Side-chain replacements in a minibinder for the chemotaxis protein CheX

The target was CheX from Acidobacteriota, possibly a single domain of the protein: MTPKHEEIHDLSLPQVRQACRAALLEVLETMFFELPAADLEVVDAPEVSSCLIRAGFHGSANGAMQLAISCRICCRLAASFLGKETDEVSLPEKCSTARELANMLCGASLSRLKPHGRMTIETPQSIEAPAADSGPWLRYPLEGGFIDVALRYGEGL

The starting design was an 86-residue minibinder: SEEFDEDLLRRIKPFFKEKMRKDSGMSDDEIEMIFKIFAKRFQRFIKKAEKRYGREFTDEEIYEIAKEHIPKFGKYAKRYLKALQQ

The two are predicted to dock like this:
Amino acid sequence: MTPKHEEIHDLSLPQVRQACRAALLEVLETMFFELPAADLEVVDAPEVSSCLIRAGFHGSANGAMQLAISCRICCRLAASFLGKETDEVSLPEKCSTARELANMLCGASLSRLKPHGRMTIETPQSIEAPAADSGPWLRYPLEGGFIDVALRYGEGL
Amino acid sequence: SEEFDEDLLRRIKPFFKEKMRKDSGMSDDEIEMIFKIFAKRFQRFIKKAEKRYGREFTDEEIYEIAKEHIPKFGKYAKRYLKALQQ
Repeated sequence: MTPKHEEIHDLSLPQVRQACRAALLEVLETMFFELPAADLEVVDAPEVSSCLIRAGFHGSANGAMQLAISCRICCRLAASFLGKETDEVSLPEKCSTARELANMLCGASLSRLKPHGRMTIETPQSIEAPAADSGPWLRYPLEGGFIDVALRYGEGL
Repeated sequence: SEEFDEDLLRRIKPFFKEKMRKDSGMSDDEIEMIFKIFAKRFQRFIKKAEKRYGREFTDEEIYEIAKEHIPKFGKYAKRYLKALQQ
């Protein structure tokens, strides 16, 4: 007898979109001191020239968040996060910032979707391409680029 | 335009320190370090918001924004500190 997850949730669901929207607005404003350049919108796929990160999780929900950051803005975001000038950002710092952003967005989204749940967020990792089954993405527009997220998960224990 | 930096920071800093201490148990040295970075970036954030809204904010408006922002920042402060130390 194998346990099963009965439904998969993604950004096609309004409550998932609302949680991810709130997480994007909070984390980027609070920790990156950003405001969106336009209304957030749902898109089918991230921009091709994007740095891609995946943060898996398990527990009360099992799944992953994918994060795509336009390559053009990665250094600026890292500079904002670390409190330094863009030309002072190293490649390791850029990569580390993207992983931290993925972790914070995943945690903020899951806490809204599962306020009484317990999840372990796995160390975020760079990926080469979006998962084939990503579902829709939510786009946070910035001057010069985009930050896009996709969230896909099933119920856990 | 640059005047709010010092007077407002003197008003904001005690509130920031109290929230960071309560939320994460940070030492005074740790709080001083992250406050320096926070203050610089918060000032820049306010200028960005003023440009978007097409007007300058009053000192009281900025203080109220800080009071909303700081508790949210506090949720991530310990993790942020670890990121700075790598």

The site combined two kinds of surface. Target helices supplied the nonpolar Val27, Met31, Phe81, Leu82 and Met104, along with Thr30 and the acidic Glu26, Glu29 and Glu100. Target loops added Phe33 to Pro36 and Gly83 to Glu85. The binder's second helix lay mainly against the loop residues, while its third lay mainly against the helices. All structures were computed, and the effect of each replacement was inferred from those predictions rather than measured. Each variant was made from, and compared with, the best design up to that point, called the working design.

The consequences of Arg79 to Phe, in the binder's third helix, were modelled first: predicted binding held. The arginine had formed a salt bridge with target Glu100 and a hydrogen bond to target Asn103. Phenylalanine could make neither, but rested against both residues and reached target Met104. The added packing may have offset the lost polar bonds. The starting sequence remained the working design.

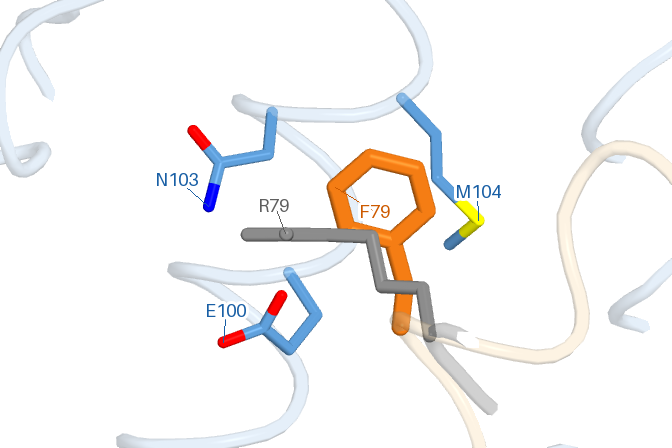
Arg79 to Phe beside target Glu100, Asn103 and Met104, with the old side chain in gray, the new one in orange and target residues in blue. Dashes in these pictures mark polar contacts in a single prediction; only those that persist from model to model count as bonds in the text.

When Phe45 to His was introduced in the second helix, the computed verdict was essentially no change. Phenylalanine had touched target Glu29, Phe33 and Leu35, whereas the smaller, more polar histidine touched only Phe33. Binder Lys48 and Arg52 also lost their hydrogen bonds to the target backbone. A ring against Phe33 may have been enough here, but the replacement offered no advantage and was not kept.

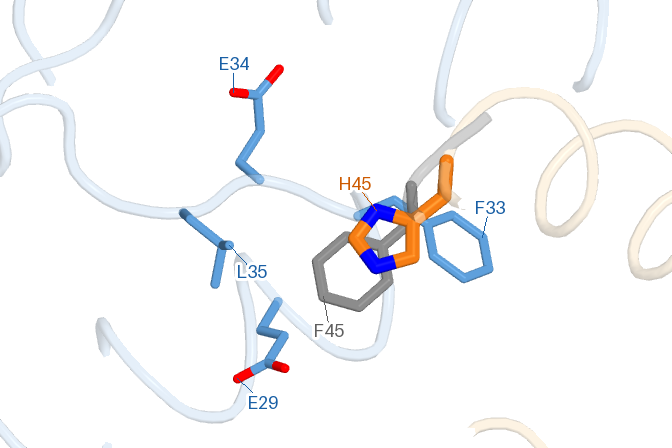
Phe45 to His, shown with target Glu29, Phe33, Glu34 and Leu35.

The Arg41 to Met variant was predicted to leave the binder better able to bind CheX. In the second helix, the arginine had leaned on target Phe33 and Gly83 without forming a salt bridge. Methionine preserved those contacts and added target Ser80, and neighboring binder Lys40 gained a hydrogen bond to the backbone of target Gly83. A long, uncharged side chain probably suited this spot better than an unpaired charge, even though binder Phe42 and Gln86 lost contacts. Met41 entered the working design.

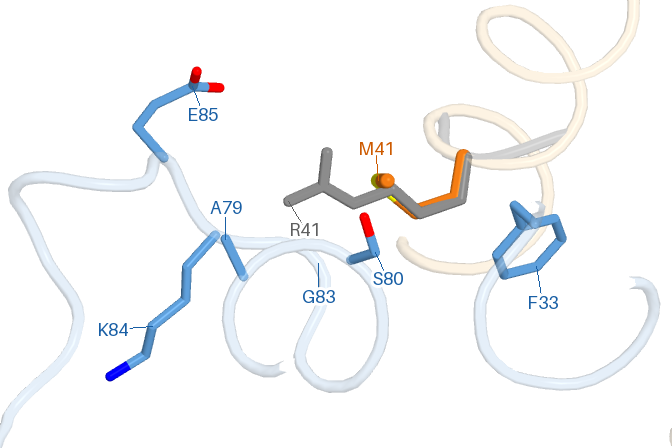
Arg41 to Met, shown with target Phe33, Ser80, Gly83 and nearby residues.

For Tyr76 to Phe, in the third helix, the prediction was that binding worsened sharply. The tyrosine had hydrogen-bonded to target Glu26 while its ring lay against target Val27, Met31 and Met104. Phenylalanine, lacking only the hydroxyl, stayed on the two methionines but lost Glu26 and Val27. The hydroxyl appeared to matter for a ring of this size, perhaps by holding it in place. Tyr76 was retained.

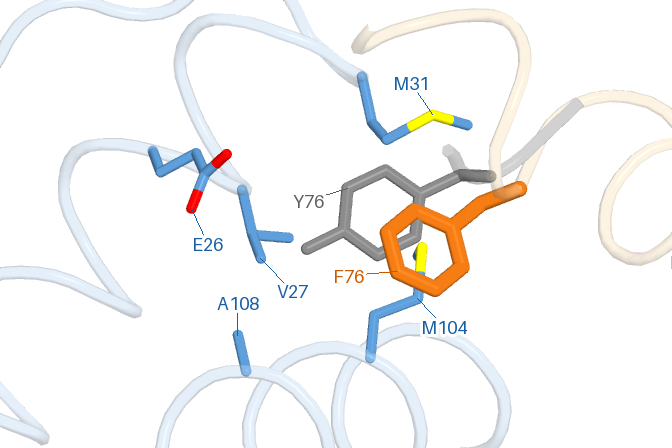
Tyr76 to Phe among target Glu26, Val27, Met31, Met104 and Ala108.

With Ile37 to Val introduced in the second helix, the modelled verdict was impairment. Isoleucine had only grazed target Leu82 and Gly83, and valine, shorter by one carbon, was left brushing Gly83 alone. Binder Ala83 also came away from target Glu100. Such light contacts explained little, though the extra carbon may have helped fill the edge of the interface. The working design kept Ile37.

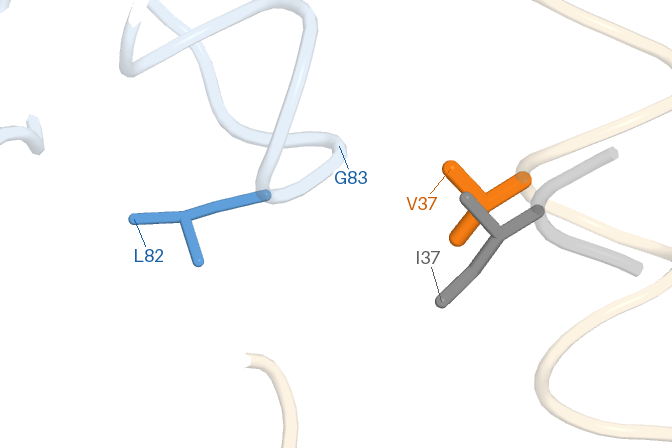
Ile37 to Val next to target Leu82 and Gly83.

The Arg52 to Asp variant was expected to be less able to bind the target. From the second helix, arginine had reached the backbone of target Pro36 and made a hydrogen bond, while aspartate found no lasting contact. Aspartate is much shorter and cannot donate a hydrogen bond to a backbone carbonyl, and its negative charge may also have been unwelcome near a loop carrying target Glu34. The replacement was dropped.

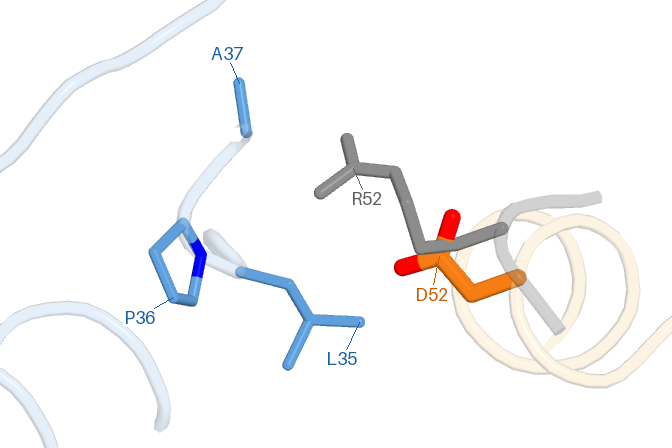
Arg52 to Asp near target Leu35, Pro36 and Ala37.

Tyr76 to Trp was examined next, and computed binding held. Like phenylalanine before it, tryptophan lay on target Met31 and Met104 and gave up both the hydrogen bond to target Glu26 and the contact with target Val27. The contacts therefore did not explain why the two replacements fared so differently. The larger ring may have compensated by covering more of the methionines, and the Glu26 bond was evidently not indispensable. The working design stayed with tyrosine.

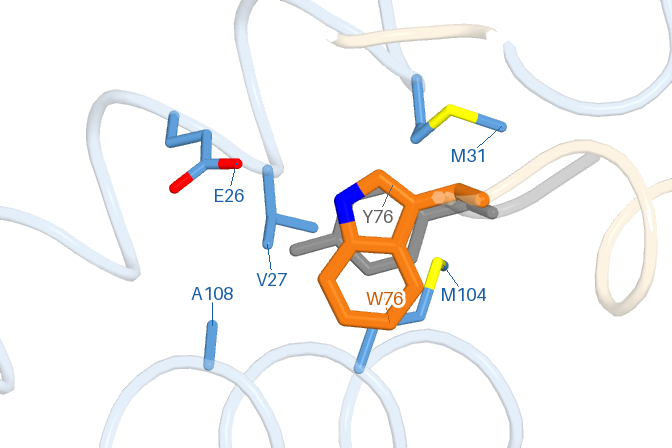
Tyr76 to Trp among target Glu26, Val27, Met31, Met104 and Ala108.

Once Tyr80 to Trp was introduced in the third helix, the predicted verdict was severe impairment. Tyrosine had sat against target Met31 and Phe81 and hydrogen-bonded to the Phe81 backbone. Tryptophan still touched both residues but lost that bond. Binder Met41 also left target Gly83, and binder Arg79 lost its hydrogen bond to target Asn103, suggesting that the bulkier ring disturbed the fit on both helices. Tyr80 stayed.

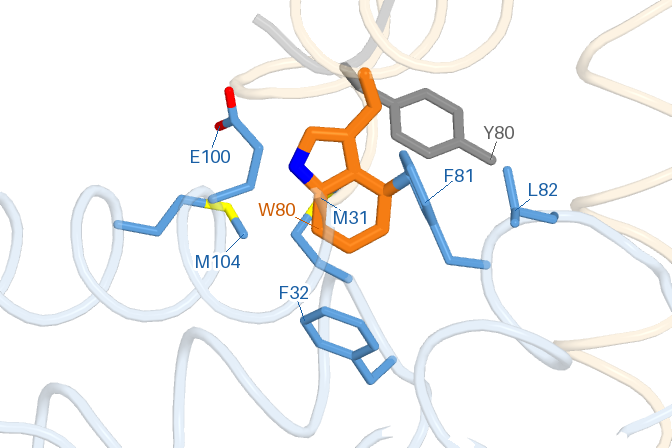
Tyr80 to Trp, shown with target Met31, Phe81, Leu82 and their neighbors.

The Lys72 to His variant was predicted to be far less able to bind. Both side chains touched target Thr30 from the third helix, and the only loss was elsewhere, between binder Ala83 and target Glu100, so the contacts did not account for a drop this large. One possibility was that a flexible, positive lysine suited the acidic surroundings of target Glu26 better than a rigid, mostly neutral ring. Histidine was not adopted.

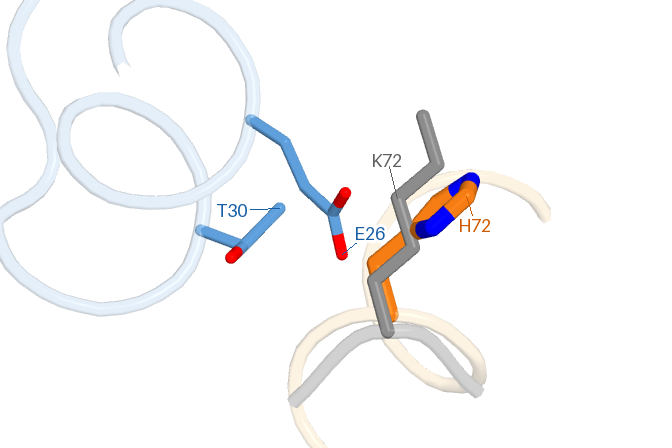
Lys72 to His beside target Glu26 and Thr30.

In the case of Lys40 to Glu, in the second helix, modelled binding worsened greatly. Lysine had been donating a hydrogen bond to the backbone of target Gly83, and glutamate made no stable contact. Binder Tyr76 also slipped from target Val27, and binder Ala83 from target Glu100. The charge reversal removed a donor and put an acid near target Glu85, either of which could have contributed. Lys40 was preserved.

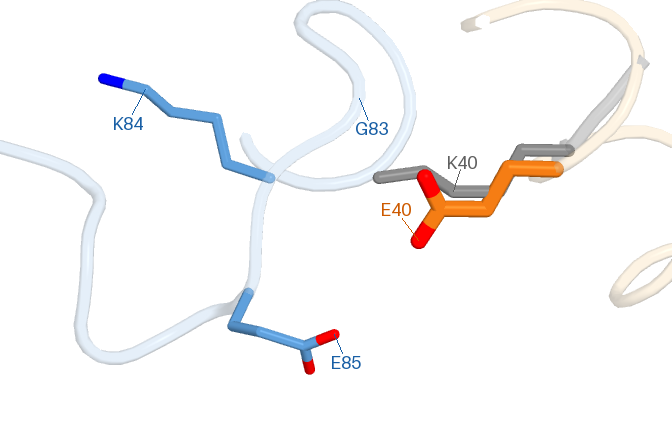
Lys40 to Glu beside target Gly83, Lys84 and Glu85.

When Met41 to Thr was introduced, the computed verdict was a large impairment. Methionine had stretched from target Phe33 to target Ser80 and Gly83, but the short, branched threonine reached only Phe33. Length thus seemed important here, as well as lack of charge, since the original arginine had also reached Gly83. The working design retained methionine.

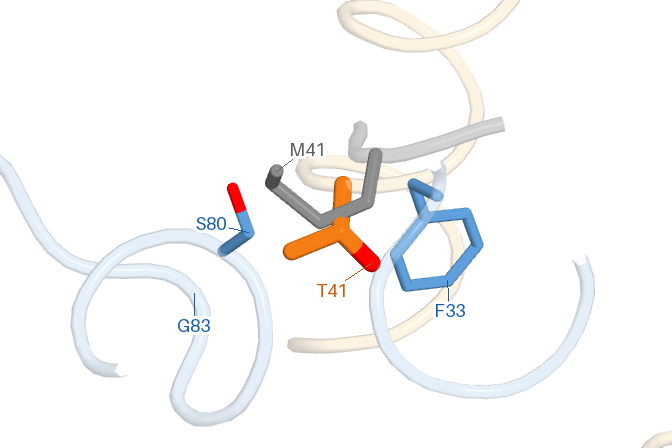
Met41 to Thr, shown with target Phe33, Ser80 and Gly83.

The Leu84 to Asn variant, near the end of the third helix, was expected to bind much less well. Leucine had made a nonpolar contact with target Leu82. Asparagine, similar in size but polar, only skimmed target Phe81 and Leu82, and binder Ala83 again lost target Glu100. An amide was probably a poor match for this greasy patch, and it was not carried forward.

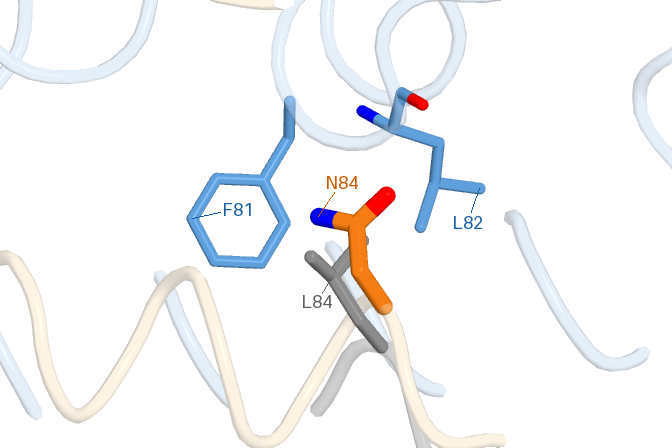
Leu84 to Asn next to target Phe81 and Leu82.

For Tyr80 to Asn, the modelled consequence was that binding worsened. Asparagine kept both the contact with target Phe81 and the hydrogen bond to its backbone, but no longer reached target Met31. Elsewhere, binder Tyr76 lost its bond to target Glu26 and binder Ala83 left target Phe81, while binder Ile37 and Phe73 gained some packing. Taken with the larger drop for tryptophan, this suggested that position 80 needed both the backbone bond and a ring against Met31. Tyrosine provided both and remained.

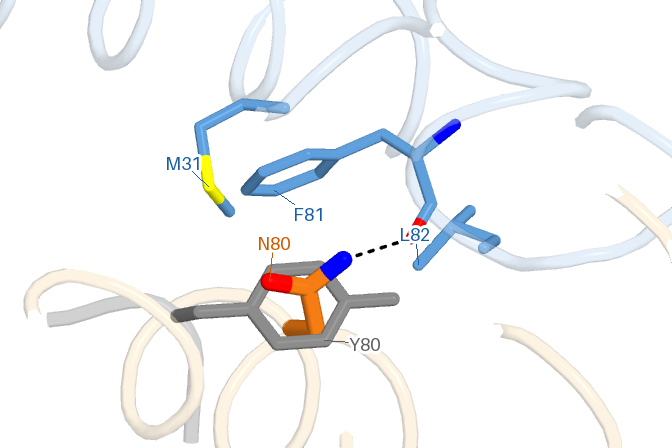
Tyr80 to Asn, shown with target Met31, Phe81 and Leu82.

With Met41 to Ser introduced, the predicted verdict was impairment. Like threonine, serine touched target Phe33 but fell short of target Ser80 and Gly83. Binder Lys40 also lost its bond to the Gly83 backbone, and binder Tyr76 lost target Val27. Insufficient reach was again the likely cause. The drop was smaller than with threonine, possibly because binder Phe42 returned to target Phe33, or because serine sits more easily in a helix. Met41 was kept.

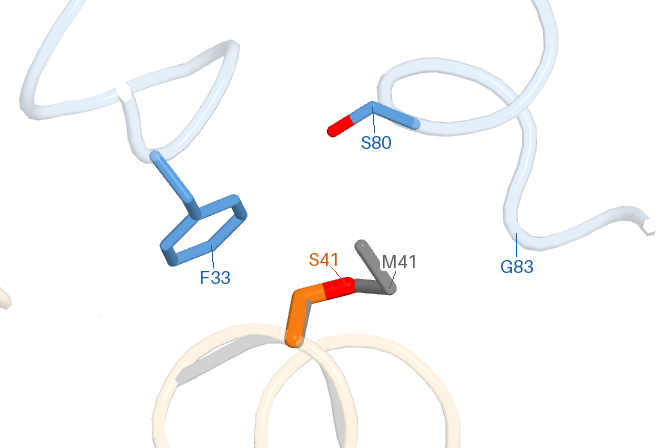
Met41 to Ser, shown with target Phe33, Ser80 and Gly83.

The Ala83 to Phe variant was predicted to leave the binder better able to bind the target. Near the end of the third helix, alanine had touched target Phe81 and Glu100, and the latter contact had vanished in several variants. Phenylalanine kept both and extended to target Leu82, Ser96 and Thr97, while binder Tyr76 added packing against target Glu26. The ring apparently occupied space that a methyl group had left open. Phe83 joined Met41 in the working design.

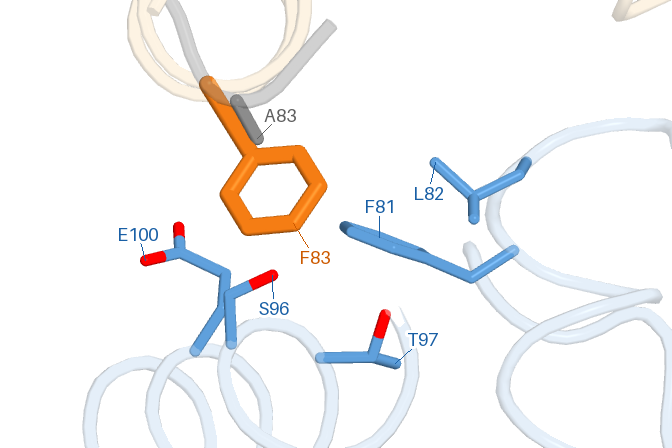
Ala83 to Phe among target Phe81, Leu82, Ser96, Thr97 and Glu100.

Ser24 to Ala, in the first helix, was then modelled, and predicted binding held. Neither side chain made a lasting contact with the target, so removing the hydroxyl presumably had little to act on at the interface. The working design was unchanged.

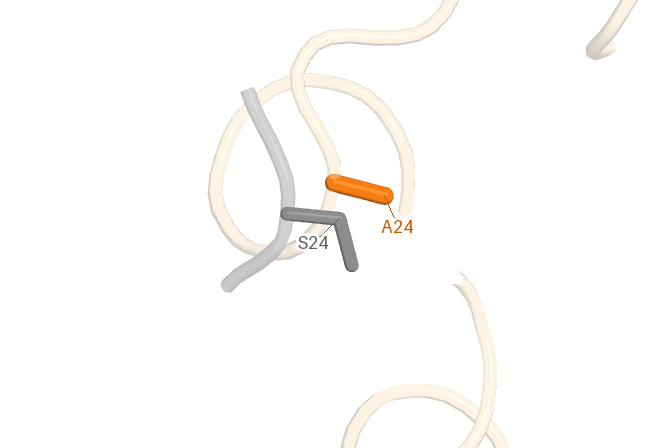
Ser24 to Ala, with no target residue close enough to be drawn.

When Phe73 to Tyr was introduced in the third helix, the computed verdict was no appreciable change. In the working design, phenylalanine touched only target Met31, and tyrosine touched target Thr30 and Phe33 as well. The new hydroxyl formed no hydrogen bond to the target, which may be why the wider contact brought no benefit. Phe73 was left in place.

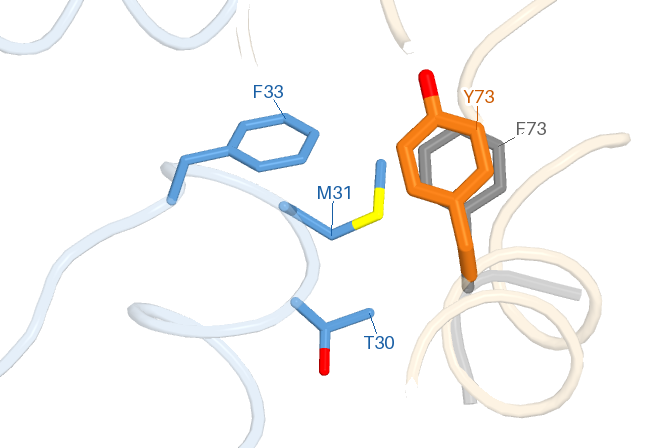
Phe73 to Tyr beside target Thr30, Met31 and Phe33.

The best design overall carried Arg41 to Met and Ala83 to Phe: SEEFDEDLLRRIKPFFKEKMRKDSGMSDDEIEMIFKIFAKMFQRFIKKAEKRYGREFTDEEIYEIAKEHIPKFGKYAKRYLKFLQQ

It was predicted to bind far better than the starting design, and its interface was modelled with confidence. In that model, binder Lys40 and Arg44 both formed salt bridges with target Glu85, while binder Arg52 and Leu84 no longer made steady contact with the target.

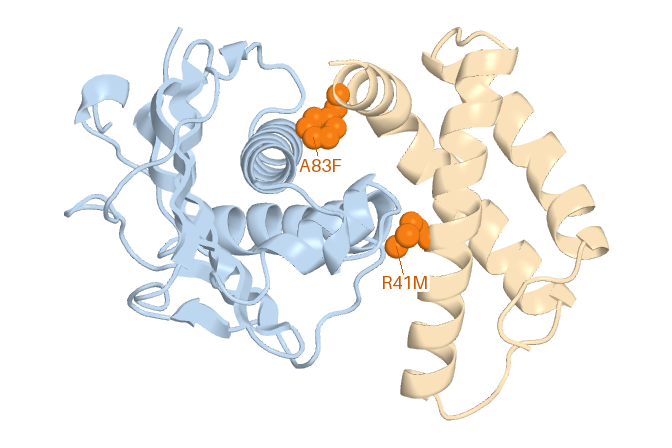
The final complex, with the target in pale blue, the binder in pale orange and the side chains that differ from the start as orange spheres.

Overall, the predictions favored a binder that covered the nonpolar surface of CheX and met the surrounding acids and backbone with positive charges and hydrogen-bond donors. On the second helix, they favored a long, uncharged methionine at 41 spanning target Phe33, Ser80 and Gly83, with lysine at 40 beside target Gly83 and Glu85. On the third, they favored tyrosine at 80 against target Met31 and Phe81, tyrosine or tryptophan at 76 over target Met31 and Met104, and phenylalanine at 83 between target Phe81 and Glu100. Ile37, Arg52, Lys72 and Leu84 each fared better than the one alternative tried, whereas binder positions 24, 45, 73 and 79 tolerated theirs. The changes the predictions argued against were acids at 40 or 52, shorter side chains at 37 or 41, histidine at 72, phenylalanine at 76, tryptophan or asparagine at 80, and a polar amide at 84.